The target is an acyltransferase from Paludibacterium yongneupense.

Target sequence: MSRSMVRIICSKGGRFMQAFIQRWKALRNGAWISLGATLEIEPGGVLKVGRGVRIIRGSLVTVQKGAELVLEDGVWIGPYNIIYCAEHIHIGRNTRISHFCSIVDNNYDFRAGEDYFTAPKKTGGISIGRNSWLGAGSTVLRGVTIGEYCVLGANTLLQRGSLPAGTLCARTPDENRYSRIFAD

Starting binder sequence: DEEKKEFIKEVKRESKEARKAVKKFLKEVEEYMKEEGVSDEKIKKVIKALSKMFEAVFKDVKKLIEKLEQ

Computed backbone of the complex, before any changes:
């Protein structure tokens, strides 16, 4: 088989085979990655999938060159989520991401008169502790640290900063509202 | 327990859809090889090898379903 034939077959069928093999490796490690999910792992990007991890249909997971996404054991990524990893995203054990959430660790650095497609990106790591729950429609941006046993109410937006362990963060029309789930 | 039942249903549904996708993929590979003039004997060998690999995956999915149903 000629090199150009091998390249054509690998190009047309290679993505199907790679996706299937990736799901199979996850399955043998006790995880489930829906065929309806999209994983776009650039060369040099690292996706670590723990045991019992589930990535459900409609979710898009992107890991850029040099970036690392870690999904610890038991993490549940519900349907139709977006995880865009340009630096480092760590999601701790048994944390549940509902549906329609966005976890994005980058942003473009715009200047007056610049085209945003060519603007430099800014990044910042995201860390989400174990046994936490992100309510549907929540957004977590670069530089956010969420402790263990935290709960985000539906449609919560978190920008830079941290939530201590055991925090309930729920959004009001004007601002985020905070209540402790576990008193100190 | 309801969440587990719903997950089992989704795994079964996706497995059925995956089998259809594999059949389509294997047919496309076969047709491509025929268009490129690959011998029927070599085509049969390649399709058999790919089929064996895919069936191993589906066997593992069946094991997962059995574990979840215990």
């Amino acid at each position: 088989m000629s090199r150009s034939m091998v390249r054509i077959i690998c190009s047309k069928g290679g993505r199907f085979m790679q996706a299937f093999i990736q799901r199979w490796k996850a399955l043998r490690n006790g995880a489930w990655i829906s065929l309806g999910a999209t994983l776009e792992i650039e060369p040099g990007g690292v996706l670590k999938v723990g045991r019992g991890v589930r990535i459900i249909r409609g979710s898009l997971v992107t890991v850029q060159k040099g970036a690392e996404l870690v999904l610890e054991d038991g993490v549940w990524i519900g349907p139709y989520n977006i995880i865009y990893c340009a630096e480092h995203i760590h999601i701790g054990r048994n944390t549940r991401i509902s549906h329609f959430c966005s976890i994005v660790d980058n942003n473009y650095d715009f200047r007056a008169g610049e085209d945003y497609f060519t603007a430099p990106k800014k990044t910042g790591g995201i860390s989400i502790g174990r046994n936490s729950w992100l309510g549907a429609g929540s957004t977590v941006l670069r530089g956010v640290t969420i402790g263990e046993y935290c709960v985000l109410g539906a449609n919560t937006l978190l920008q830079r900063g941290s939530l201590p362990a055991g925090t309930l963060c729920a959004r009001t029309p004007d601002e985020n509202r905070y209540s402790r789930i576990f008193a100190d | 327990d309801e969440e587990k039942k719903e997950f089992i249903k989704e795994v079964k549904r996706e497995s059925k859809e995956a089998r259809k996708a594999v059949k389509k993929f294997l047919k496309e590979v076969e047709e491509y090889m025929k268009e490129e003039g690959v011998s029927d004997e070599k085509i049969k060998k390649v399709i058999k090898a790919l089929s064996k690999m895919f069936e191993a995956v589906f066997k593992d999915v069946k094991k997962l379903i059995e574990k979840l149903e215990q």

Every structure and effect on binding described here was computed, and none was measured in an experiment.

Carrying Ala21 to Tyr and Phe54 to Ile, the first mutant was predicted to bind worse than the starting design. Ala21, on the binder's first helix, had rested against the target's Phe16, while Phe54, on the second, had covered Phe16, Met17 and Phe20. Neither new side chain found a steady partner, and binder residues Val22 and Phe25 lost contacts too. Together, the replacements seem to have spoiled the fit to this greasy patch.

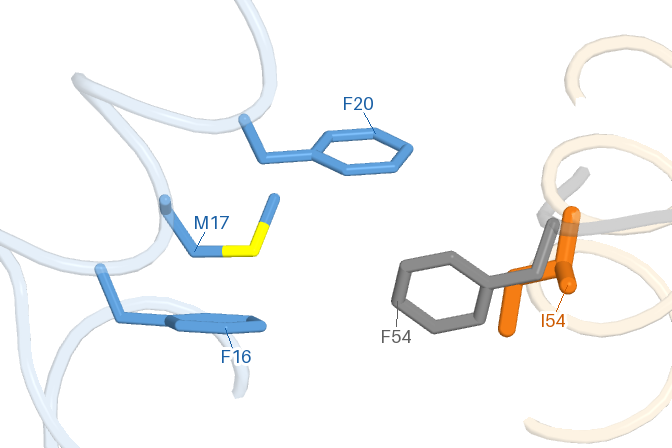
Phe54 to Ile beside Phe16, Met17 and Phe20, with the old side chain gray, the new one orange and target residues blue. In every panel, a dashed line is a polar contact in that particular model; the text counts only contacts that most of the models share.

What Glu14 to Ser and Leu64 to Lys did, basically, was sharply reduce predicted binding. Glu14 had hydrogen-bonded to the target's Ser34 and the backbone of Leu35, and Leu64 had lain against its Leu27 and Trp32. The mutant could not be placed reliably on the target. Serine may have been too short, or lysine's charge unwelcome on a nonpolar surface.

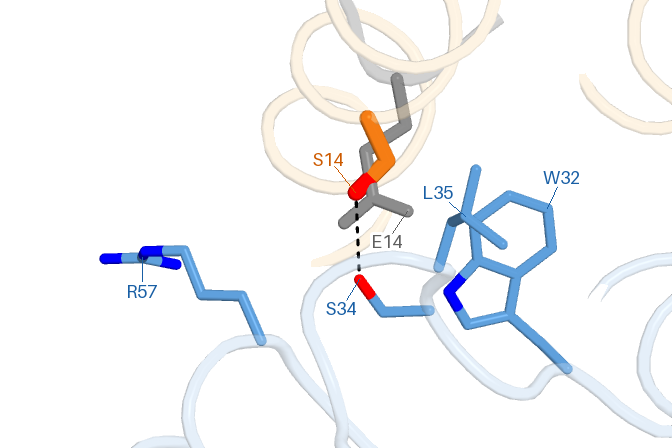
Glu14 to Ser, with the target's Trp32, Ser34, Leu35 and Arg57.

Val61 to Ile, on the second helix, appeared to have no real effect on predicted binding. Both side chains touched the target's Leu27 and Trp32, so the extra carbon apparently fitted without adding much. The starting design remained the current lead.

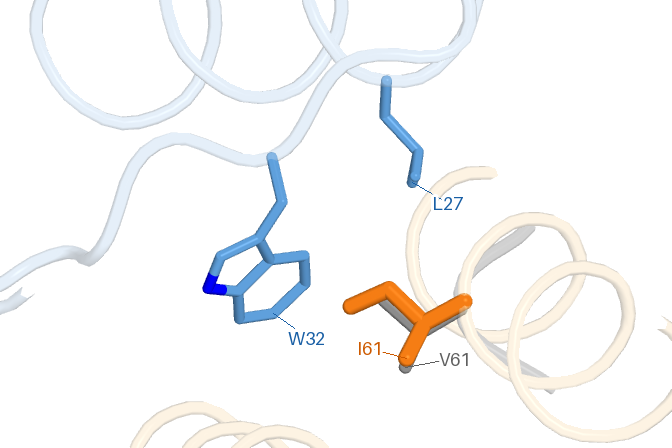
Val61 to Ile, with the target's Leu27 and Trp32.

Phe7 to Val made the binder, by prediction, far looser than the current lead. Near the start of the first helix, Phe7 had spread its ring across the target's Trp32, Arg54 and Ile56. With valine, no dependable model of the complex emerged. This lone replacement suggests that the site needed a broad side chain, and that being hydrophobic was not enough.

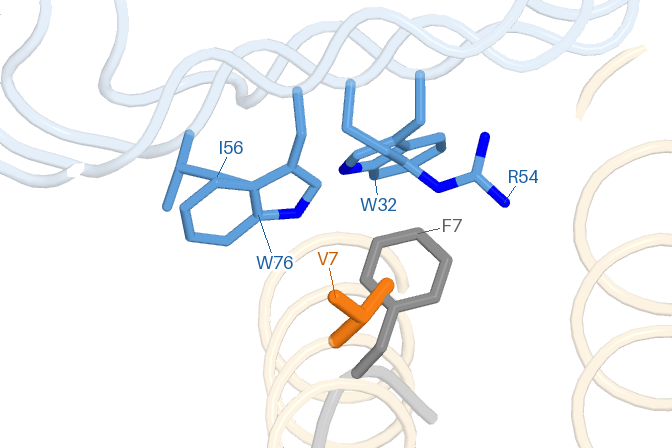
Phe7 to Val, with the target's Trp32, Arg54, Ile56 and Trp76.

Given Ala21 to Asp and Asp60 to Trp, the binder was expected to bind the target far worse. Asp60, on the second helix, had made a hydrogen bond to the target's Trp24 and a salt bridge to Arg28, while touching Leu27. Tryptophan could not supply that negative charge, and the new aspartate put one where alanine had met the target's Phe16. Either could have hurt, and the binding position was too uncertain to say which.

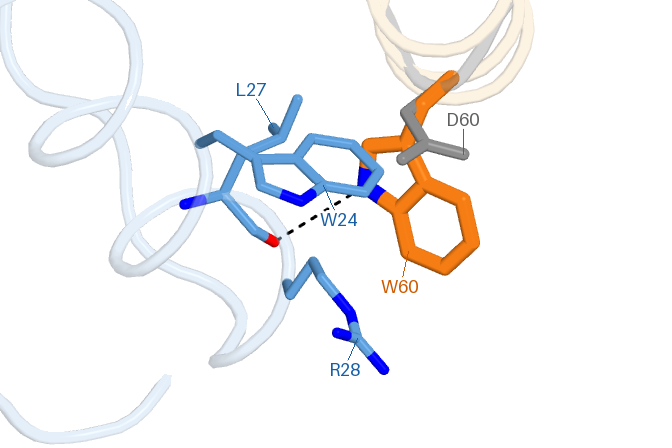
Asp60 to Trp, with the target's Trp24, Leu27 and Arg28.

Val29 to Met on the binder: predicted binding went up against the current lead. Valine, late in the first helix, had made no lasting contact with the target. The longer, flexible methionine reached its Ile8, Ile9 and Lys12, and this new packing probably outweighed the weakening of binder Val61's contacts elsewhere. The mutant became the current lead.

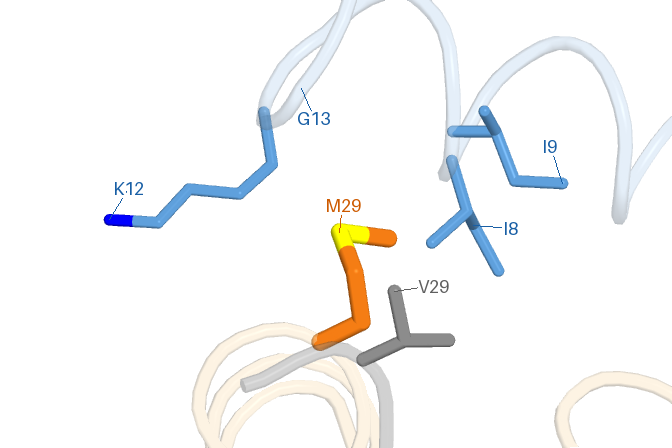
Val29 to Met, with the target's Ile8, Ile9, Lys12 and Gly13.

Carrying Leu50 to Phe, the binder was modelled as binding worse than the current lead. On the second helix, leucine and phenylalanine both sat against the target's Ile9 and Met17, so the contacts did not explain the drop. A rigid ring may simply have fitted less comfortably.

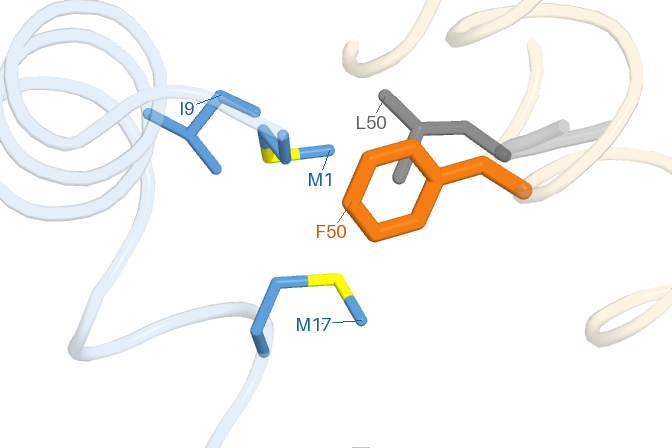
Leu50 to Phe, with the target's Met1, Ile9 and Met17.

Leu50 to Tyr and Leu68 to Tyr cut predicted binding steeply. Tyr50 kept the target's Ile9 but traded Met17 for Met5. Near the binder's end, Tyr68 formed a hydrogen bond to the target's Arg54, which leucine had only grazed, yet that did not rescue the pair. The result was consistent with position 50 disfavoring rings, although Tyr68 may have shared the blame.

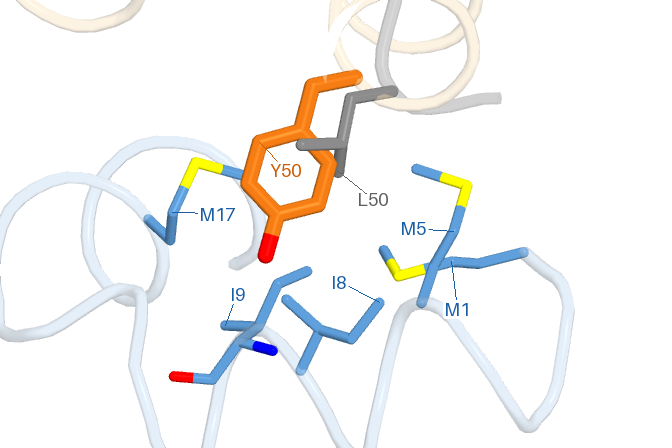
Leu50 to Tyr, with the target's Met1, Met5, Ile8, Ile9 and Met17.

Glu14 to Asp appeared to leave predicted binding about where it was. The shorter acid lost the hydrogen bond to the backbone of the target's Leu35, but kept the one to Ser34 and added one to Trp32. Binder residues Glu3 and Glu6 also gained salt bridges to the target's Arg54 and Arg96, respectively. The changes seem to have balanced out, and the current lead kept Glu14.

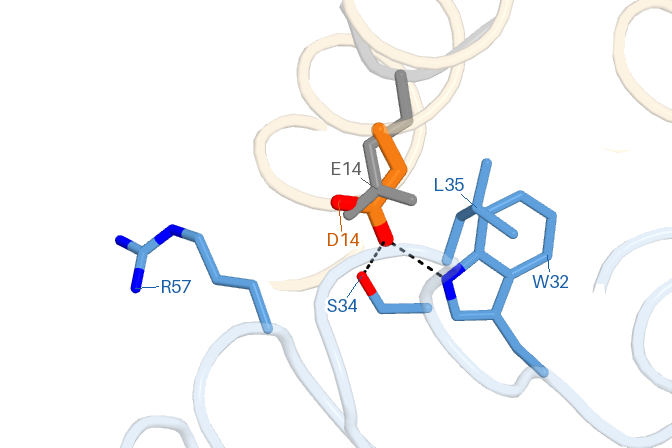
Glu14 to Asp, with the target's Trp32, Ser34, Leu35 and Arg57.

Phe58 to Met and Val61 to Asn made for a much looser predicted binder than the current lead. On the second helix, Phe58 had leaned on the target's Phe20, while Val61 by now only brushed Leu27 and Trp32. The mutant had no trustworthy bound arrangement. Losing a ring and adding a polar group on this hydrophobic face could each have disturbed the interface or the packing between the binder's helices.

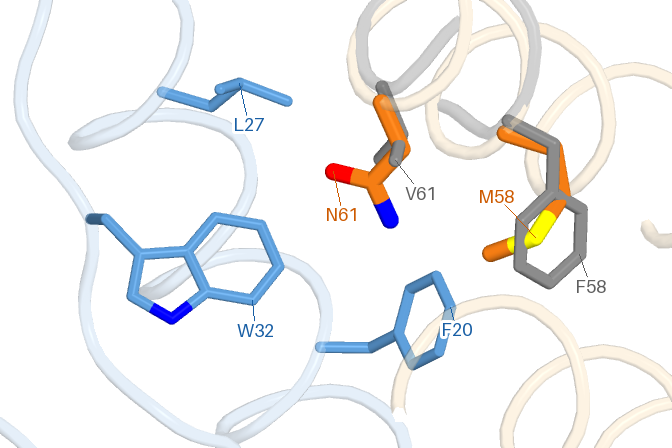
Val61 to Asn and Phe58 to Met, laid onto the earlier design's pose, with the target's Phe20, Leu27 and Trp32.

If given Ala21 to Ser, the binder was expected to bind about as before. Serine touched the target's Phe16 just as alanine had, suggesting that a small side chain sufficed here even with a hydroxyl. The current lead kept its alanine.

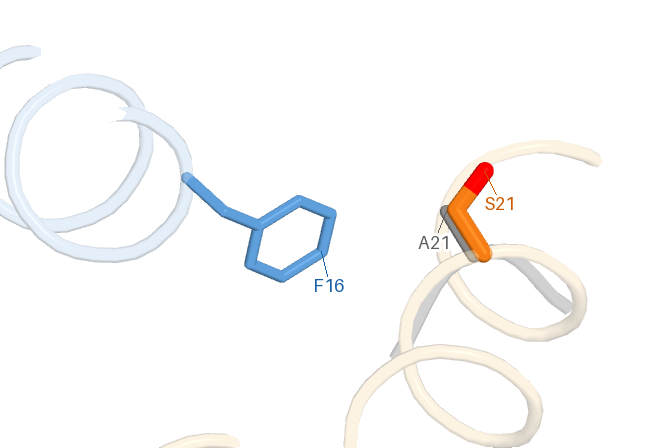
Ala21 to Ser, with the target's Phe16.

Glu3 to Ile and Phe7 to Glu on the binder: predicted binding fell far below the current lead's. Isoleucine gave up Glu3's salt bridge and scarcely reached the target's Arg96. Glu7 met the target's Trp76 in place of Trp32, Arg54 and Ile56, and binder Glu14 lost its bond to the Leu35 backbone while pairing with Arg57. Given the valine result, the missing ring was a likely contributor, though the lost salt bridge may also have mattered.

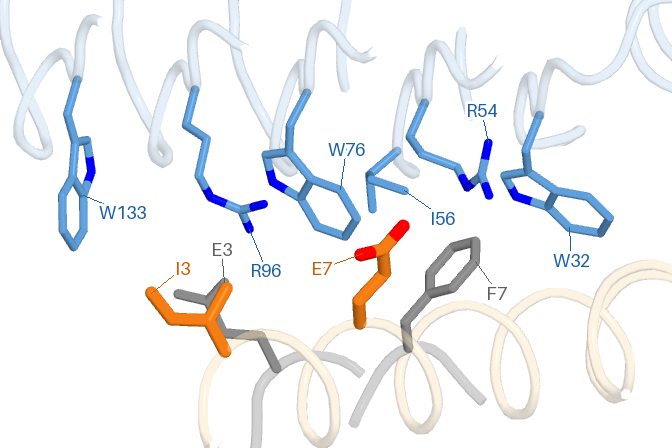
Phe7 to Glu and Glu3 to Ile, with the target's Trp32, Arg54, Ile56, Trp76, Arg96 and Trp133.

Carrying Met29 to Ile and Phe58 to Leu, the binder was predicted to bind less well than the current lead. Ile29 still met the target's Lys12 but no longer Ile8 or Ile9, and Leu58 did not keep hold of its Phe20. Both replacements shortened a side chain's reach, which plausibly accounted for the loss.

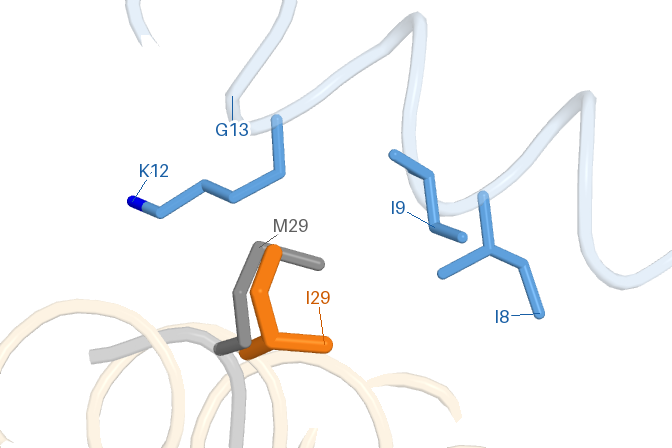
Met29 to Ile, with the target's Ile8, Ile9, Lys12 and Gly13.

What Val61 to Leu and Leu64 to Lys did was greatly lower computed binding. Both new side chains lay against the target's Leu27, but neither engaged Trp32, which Leu64 had covered. Farther away, binder Val22 lost the target's Phe16 and Phe20, and Leu50 lost Met17. Lys64 had now appeared in two poor mutants, making it a suspect, though it was never tested alone.

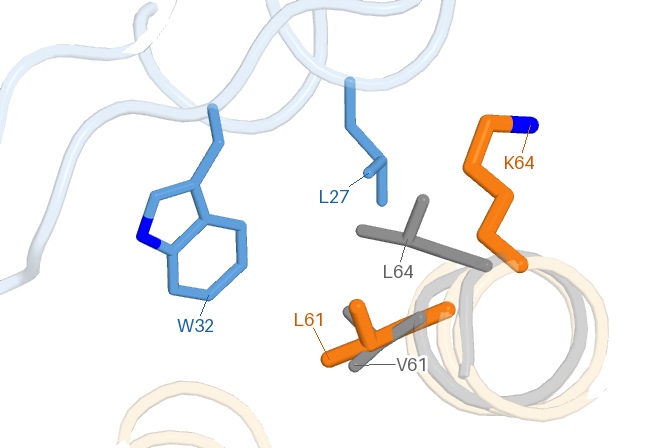
Leu64 to Lys and Val61 to Leu, with the target's Leu27 and Trp32.

Phe7 to Tyr and Phe25 to Gln appeared to impair predicted binding severely, leaving no reliable picture of the complex. Phe25, on the first helix, had nestled against the target's Gly13, Phe16 and Met17, a surface that seems ill-suited to a polar amide. Tyrosine kept the ring at position 7, but whether its hydroxyl was tolerated could not be told from this pair.

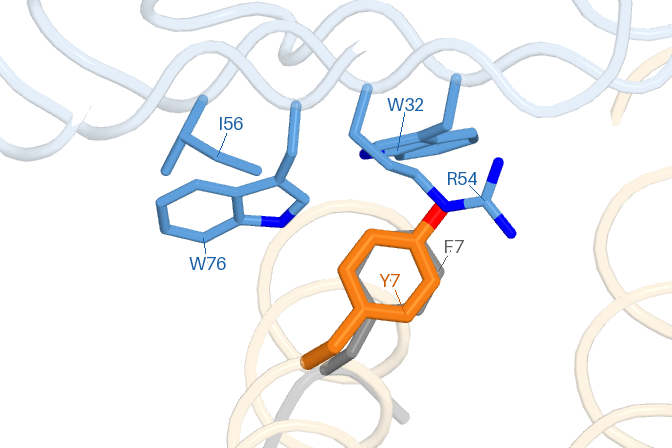
Phe7 to Tyr, with the target's Trp32, Arg54, Ile56 and Trp76.

Val46 to Ser and Val57 to Ala, both on the second helix, made the binder tighter than the current lead in the prediction. Ser46 only skimmed the target's Met1 and Met5, where valine had pressed on Met5, while Ala57 kept valine's contacts with Phe20 and Trp24. Binder Met33 gained the target's Met5 and Ile9, and Glu14 settled against Leu35, although Val22 and Phe58 lost Phe20. Smaller side chains may have let the helices seat differently. Both replacements passed into the current lead.

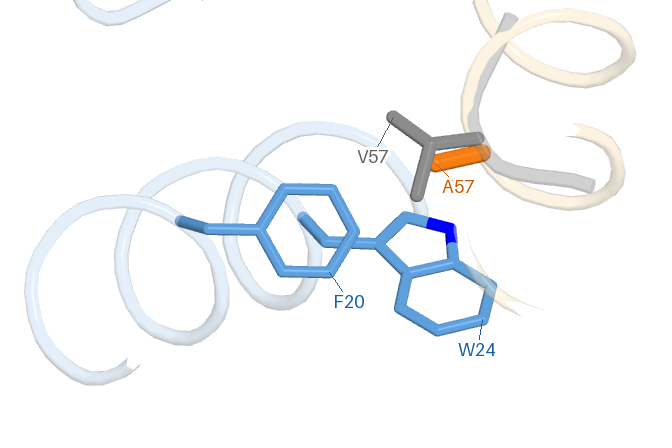
Val57 to Ala, with the target's Phe20 and Trp24.

With Lys42 to Glu and Leu64 to Tyr, the binder was expected to bind the target better. Lys42, early in the second helix, had lacked a stable partner, whereas glutamate hydrogen-bonded to the target's Ser2 and lay against Met5. Tyr64 retained Leu27 and Trp32 and extended to the target's Gly30, where the absence of a side chain may leave room for a ring. Either could have driven the gain, and both were kept.

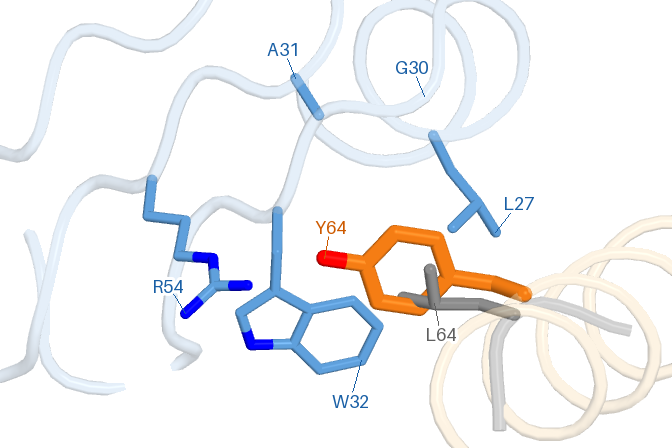
Leu64 to Tyr, with the target's Leu27, Gly30, Ala31, Trp32 and Arg54.

That last mutant was the best overall, combining Met29, Glu42, Ser46, Ala57 and Tyr64. It had a confidently modelled interface and was predicted to bind far better than the starting design.

Final binder sequence: DEEKKEFIKEVKRESKEARKAVKKFLKEMEEYMKEEGVSDEEIKKSIKALSKMFEAAFKDVKKYIEKLEQ

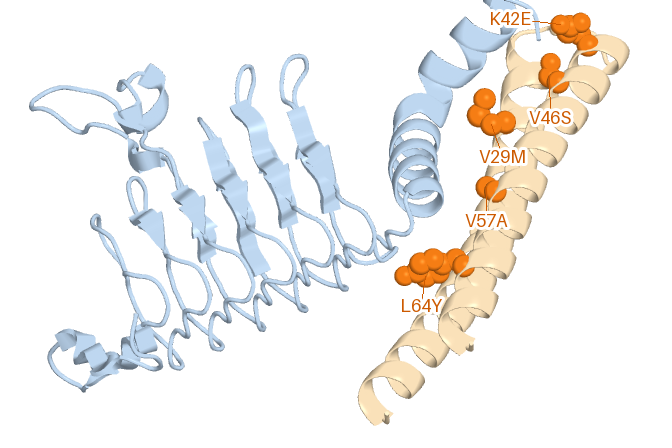
The final complex, with the target pale blue, the binder pale orange and side chains that differ from the start as orange spheres.

For this target, the predictions favor a largely hydrophobic face spanning both binder helices. The clearest preferences are Phe7 over the target's Trp32, Arg54 and Ile56, a long, flexible Met29 reaching Ile9 and Lys12, and leucine rather than a ring at binder position 50. Paired replacements also support keeping Phe25, Phe54 and Phe58 around the target's Phe16, Met17 and Phe20, with a large uncharged residue at binder position 64 over Leu27 and Trp32. Small side chains suit binder position 21 and, as a pair, 46 and 57, while valine or isoleucine serves at 61.

Among polar contacts, the favored design has acids at binder position 3 for the target's Arg96, at 14 for the loop around Ser34, at 42 for Ser2 and at 60 for Trp24. The predictions argue against shrinking Phe7 and, less directly, against placing charges or polar amides on the hydrophobic face.